# Fitting a nanobody to an acidic helical surface

A surface that mixes charged and nonpolar groups sets a binder two tasks. Covering the nonpolar groups releases water, which is favorable, but any charged or polar group buried along the way needs a new partner. The site here, on a GNAT family acetyltransferase from Ruthenibacterium, is such a surface: a helix and a neighboring strand where glutamates and glutamines lie among alanines and aromatic rings.

Target sequence: MANEIAKVPGMTFIRANKSYSGSYQGMRWRVWIDEEHFCAAVWPQPWNFAHTDESEKTTEQFELSEEGLQAAESWIAAQYEAQLARWKEAKNHPTF

The binder is a 120-residue nanobody, numbered sequentially along its chain.

Starting sequence: EVQLAESGGGLVEPGGSLRLSCAASGRTSSILGMGWGRQAPGKQRELVATIYPKASPIYVDSVKGRFTISRDNAKNTVYLQMNSLKPEDTAVYYCNAYWRENRYNTALSWGQGTQVTVSS

All structures and effects described here are predicted, and none rests on measurement. Each design makes one mutation in the best design so far.

## CDR2 and CDR1 against the strand and helix

A55Y puts a large aromatic residue in place of the CDR2 alanine that rests against target Glu60. It would seem that A55Y leaves predicted affinity much lower. No reliable bound arrangement emerges, so the cause is uncertain, but the ring may be too bulky for the space beside the strand.

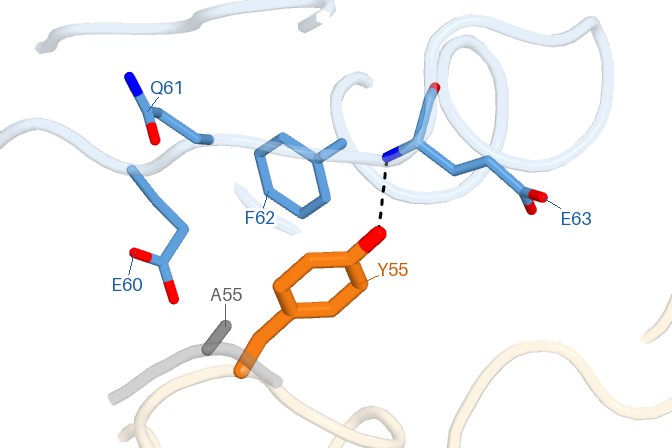
A55Y near target Glu60 and Phe62, with the old side chain gray, the new one orange and target residues blue. Dashes in these pictures mark polar contacts in a single prediction; the text counts only contacts that most of the models share.

Y52D exchanges a CDR2 ring for a short carboxylate. Binder Tyr52 contacts target Phe62, Ala71, Ser74 and Trp75, and hydrogen-bonds to the Ser74 side chain and the backbone of Ser74 and Trp75. Taken on its own, Y52D appears to disfavor modelled binding strongly. The nanobody cannot be placed with confidence, plausibly because a largely nonpolar patch on an acidic protein suits negative charge poorly.

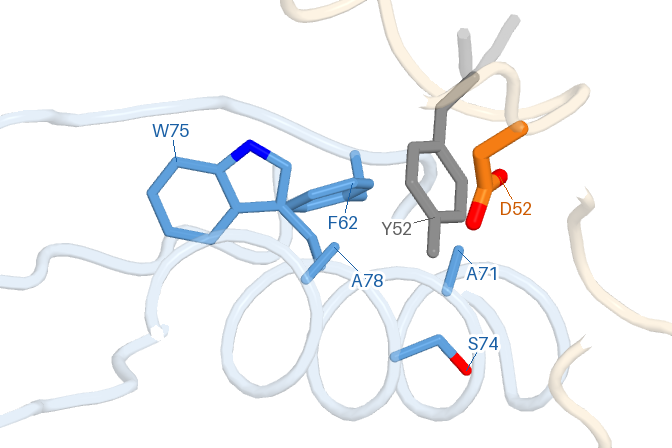
Y52D with target Phe62, Ala71, Ser74 and Trp75.

In CDR1, L32Q introduces an amide where leucine lies against target Glu67, Gln70 and Ala71. This variant is predicted to perform far worse than the best design so far. Its binding geometry is unresolved. Leucine probably covers the alanine and the hydrocarbon stems of its polar neighbors, where an amide would be costly to bury.

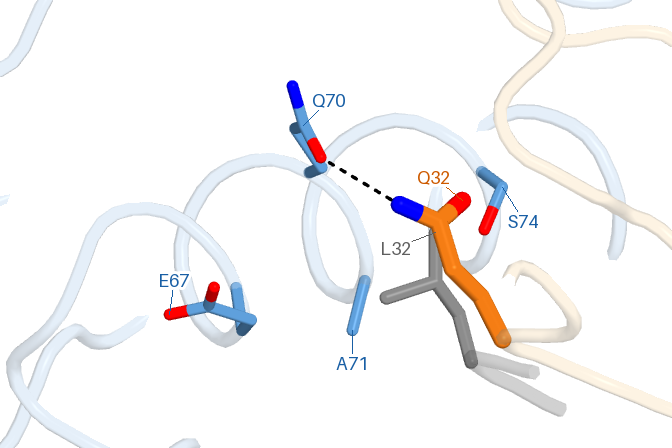
L32Q with target Glu67, Gln70 and Ala71.

S56R adds positive charge in CDR2, at a serine whose backbone hydrogen-bonds to target Glu60. Computed binding strength seems level with the best design so far. Arginine keeps that bond, forms a salt bridge with Glu60 and hydrogen-bonds to the backbone of target Thr59. The cost of desolvating and ordering its long side chain may cancel these gains, and serine stays.

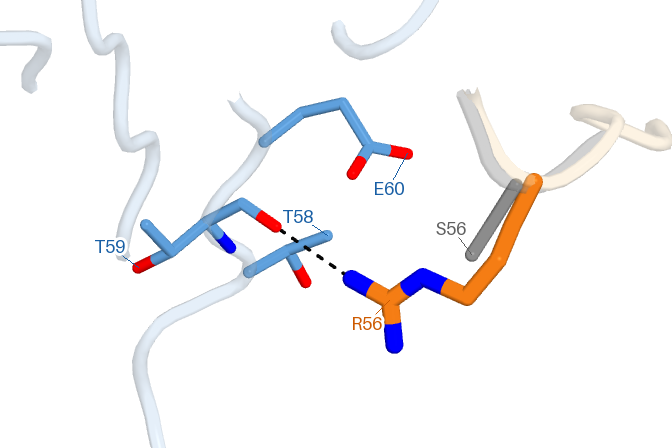
S56R beside target Thr58, Thr59 and Glu60.

I58L moves a methyl branch in the CDR2 residue that touches target Trp75 and Gln79. Relative to the best design so far, I58L is predicted to disfavor complex formation greatly. Leucine meets target Ala78, Gln79 and Ala82 but loses Trp75. The two side chains are isomers, which suggests that shape, and with it contact with the tryptophan, matters here.

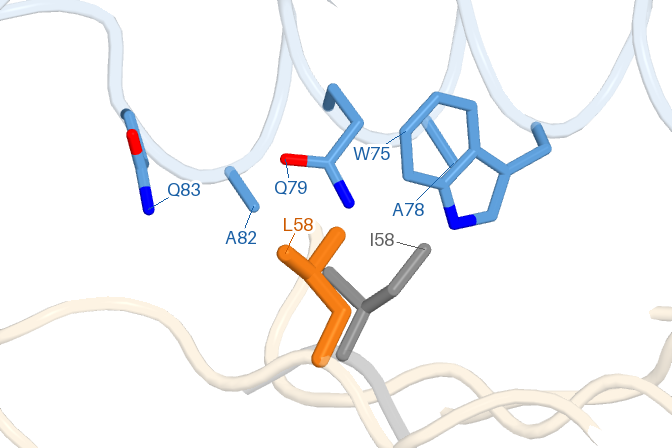
I58L with target Trp75, Ala78, Gln79 and Ala82.

## CDR3 along the helix

T106V replaces a hydroxyl with a methyl group in the threonine lying against target Gln70. The mutation would seem to leave predicted affinity far lower. Valine still touches Gln70, so the contacts do not explain the loss. Perhaps the polar surroundings suit a hydroxyl better.

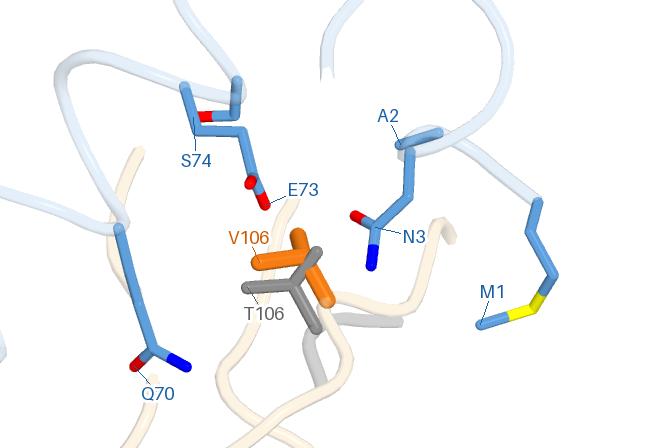
T106V with target Asn3, Gln70 and Glu73.

R103K keeps the positive charge of a residue whose backbone hydrogen-bonds to target Gln70. By itself, R103K appears to disfavor computed binding. The backbone bond survives, and the contacts offer no clear reason why arginine is preferred.

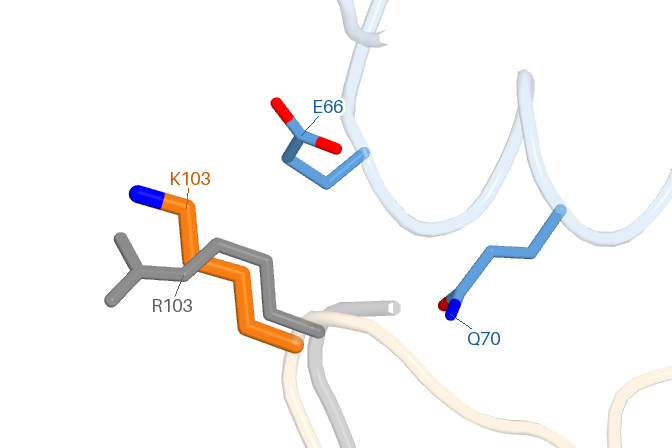
R103K near target Glu66 and Gln70.

T106S returns to the threonine against target Gln70, removing its methyl group and keeping the hydroxyl. The variant is predicted to perform on par with the best design so far, and is not carried forward. Serine only grazes Gln70. Set beside the valine result, this suggests that the hydroxyl matters more than the packing, although no hydrogen bond to the target is evident.

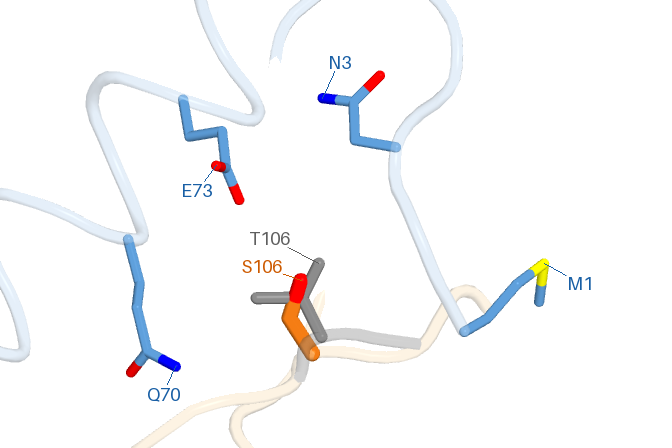
T106S with target Asn3, Gln70 and Glu73.

Y104F removes the hydroxyl from a tyrosine that lightly brushes target Lys7 and Gln70. Modelled binding strength seems level with the best design so far. Phenylalanine retains only a faint contact with Lys7, so the hydroxyl probably contributes little. Tyrosine stays.

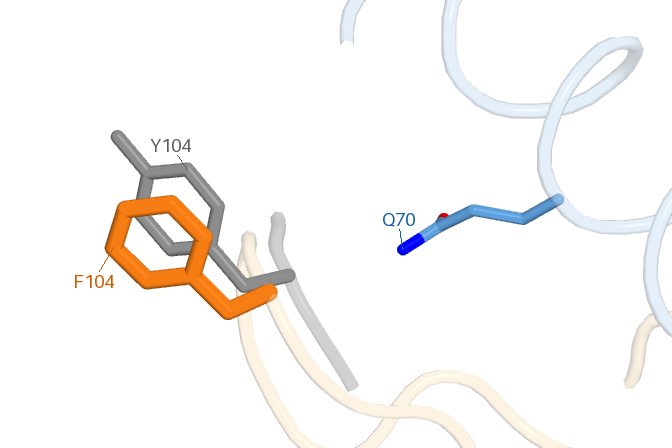
Y104F near target Gln70.

L108R places a long, positively charged side chain where leucine has no lasting contact with the target. Relative to the best design so far, L108R is predicted to favor complex formation. Arg108 makes a salt bridge with target Glu81, and the backbone of binder Asn105 gains a hydrogen bond to target Gln70. The likely benefit is that an idle position now pairs with an acidic group. This variant becomes the best design so far.

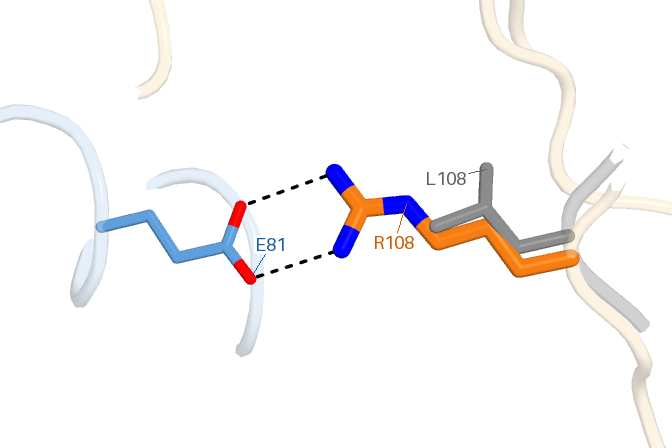
L108R with target Glu81.

## The helix face and its margins

With Arg108 in place, Y52S removes the CDR2 ring that contacts target Phe62, Ala71, Ser74 and Trp75, leaving a hydroxyl on a short side chain. It would seem that Y52S leaves expected affinity much lower. No dependable complex is obtained. Since neutral serine fares badly as aspartate did, loss of the ring is a likelier common cause than charge.

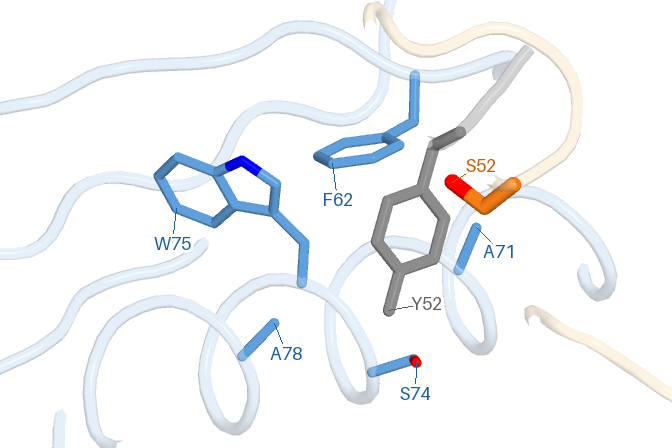
Y52S with target Phe62, Ala71, Ser74 and Trp75.

Y104R adds charge in CDR3, where the tyrosine's backbone now hydrogen-bonds to target Lys7. Taken on its own, Y104R appears neutral for predicted binding and is not kept. Arginine loses that bond and makes only glancing contact with target Gln70. As with phenylalanine, the result suggests a tolerant, peripheral position.

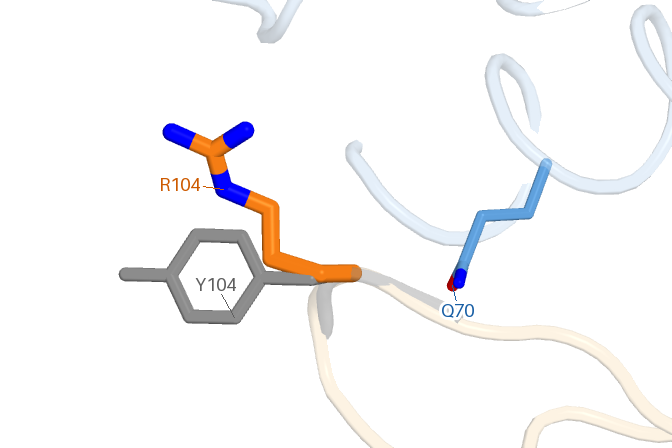
Y104R near target Gln70.

I58N puts a small amide in place of the CDR2 isoleucine, which now rests on target Trp75, Ala78 and Gln79. The variant is computed to perform far worse than the best design so far. Its position on the target is uncertain. Together with the leucine result, this points to a need for both nonpolar character and a particular shape.

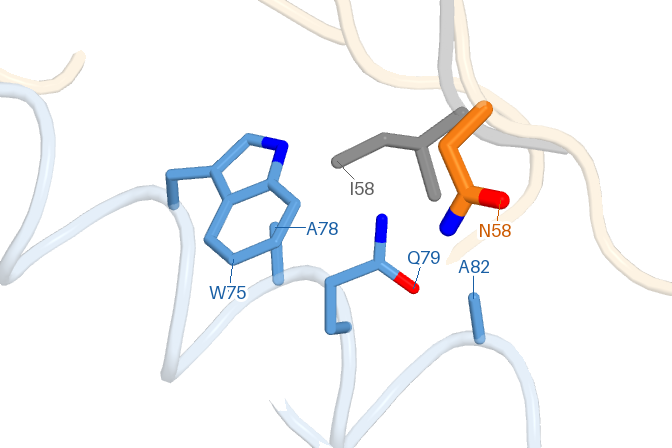
I58N laid onto the earlier design's pose, with target Trp75, Ala78, Gln79 and Ala82.

Y59D introduces a carboxylate at a CDR2 tyrosine that scarcely reaches target Ala82. Predicted binding strength seems lower than for the best design so far. Aspartate is equally marginal, but other contacts shift. Binder Val60 gains contact with target Ala82, binder Leu47 and Ile58 lose target Ala78, and binder Asn105 loses its bond to target Gln70. Repulsion from the acidic target, or loss of the ring's support within the nanobody, may be responsible.

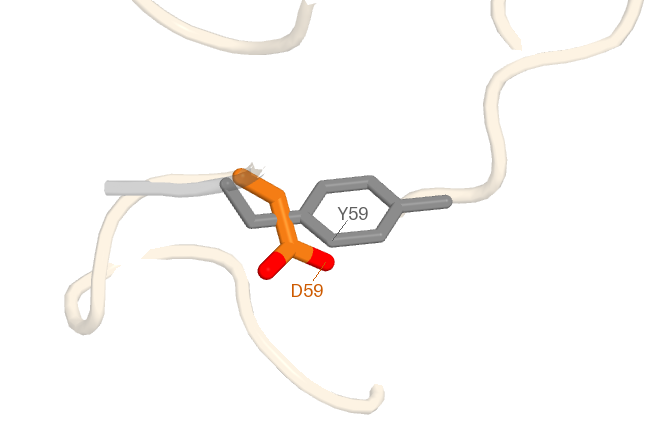
Y59D, with no target residue close enough to be drawn.

Y52F keeps the CDR2 ring against target Phe62, Ala71, Ser74 and Trp75 as an aromatic group, but deletes the hydroxyl available for hydrogen bonds to Ser74 and Trp75. Relative to the best design so far, Y52F is predicted to favor complex formation. Phenylalanine contacts Ser74 and Trp75 without those bonds, and binder Arg100 loses its salt bridge to target Glu67. These losses do not explain a gain, though burying the hydroxyl may have cost more than its bonds repaid. Y52F is carried forward with L108R.

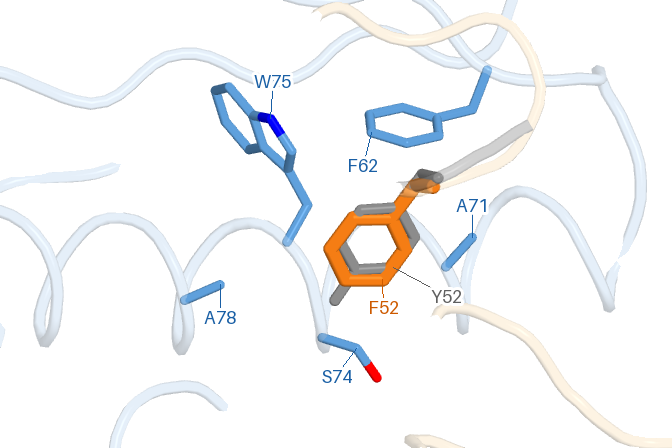
Y52F with target Phe62, Ala71, Ser74 and Trp75.

F52L trades the ring lying on target Ser74 and Trp75 for a branched aliphatic group. The mutation would seem to leave computed affinity lower, so phenylalanine stays. Leucine touches target Ala71 and Trp75, while binder Ala55 gains contact with target Phe62. Nonpolar bulk probably does part of the job, with a flat ring fitting the helix better.

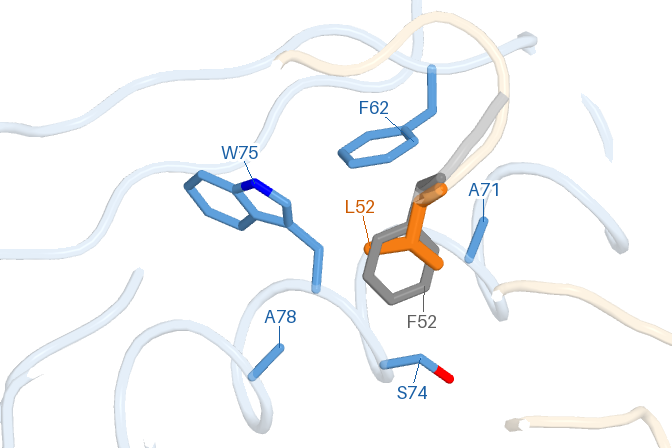
F52L with target Phe62, Ala71, Ser74 and Trp75.

## The interface as a whole

The best design overall combines Y52F and L108R. It is predicted to bind far better than the starting nanobody, and its interface is modelled with confidence.

Final sequence: EVQLAESGGGLVEPGGSLRLSCAASGRTSSILGMGWGRQAPGKQRELVATIFPKASPIYVDSVKGRFTISRDNAKNTVYLQMNSLKPEDTAVYYCNAYWRENRYNTARSWGQGTQVTVSS

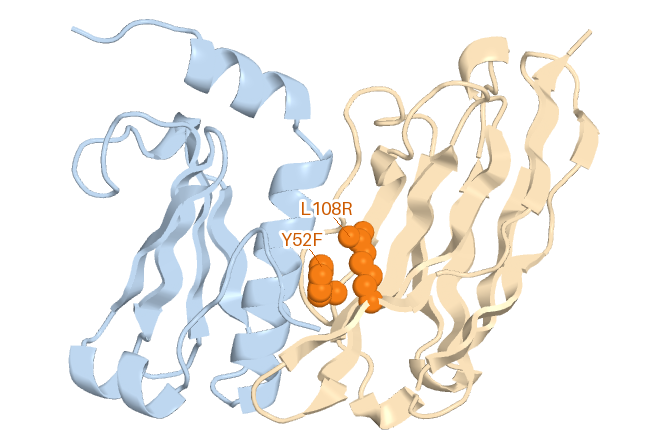
The whole final complex, with the target pale blue, the binder pale orange and the side chains changed by Y52F and L108R as orange spheres.

The predictions favor a nonpolar center against the target helix. Binder position 52 does best with an aromatic ring on target Ser74 and Trp75, preferably phenylalanine. Position 58 favors isoleucine against target Trp75, Ala78 and Gln79, and position 32 favors leucine over target Ala71. Binder Leu47, Thr50 and Tyr98 also lie on the helix but are untested.

Around this center, the predictions favor arginine at binder position 108 to pair with target Glu81, arginine over lysine at 103, and a small hydroxyl-bearing residue at 106, amid the CDR3 hydrogen bonds to target Gln70. Positive charge helps only in the right place, since arginine at binder position 56 or 104 brings no predicted gain. The changes to avoid in the binder are small polar residues at 52 or 58, leucine at either, an amide at 32, a bulky ring at 55, an acid at 59 and valine at 106.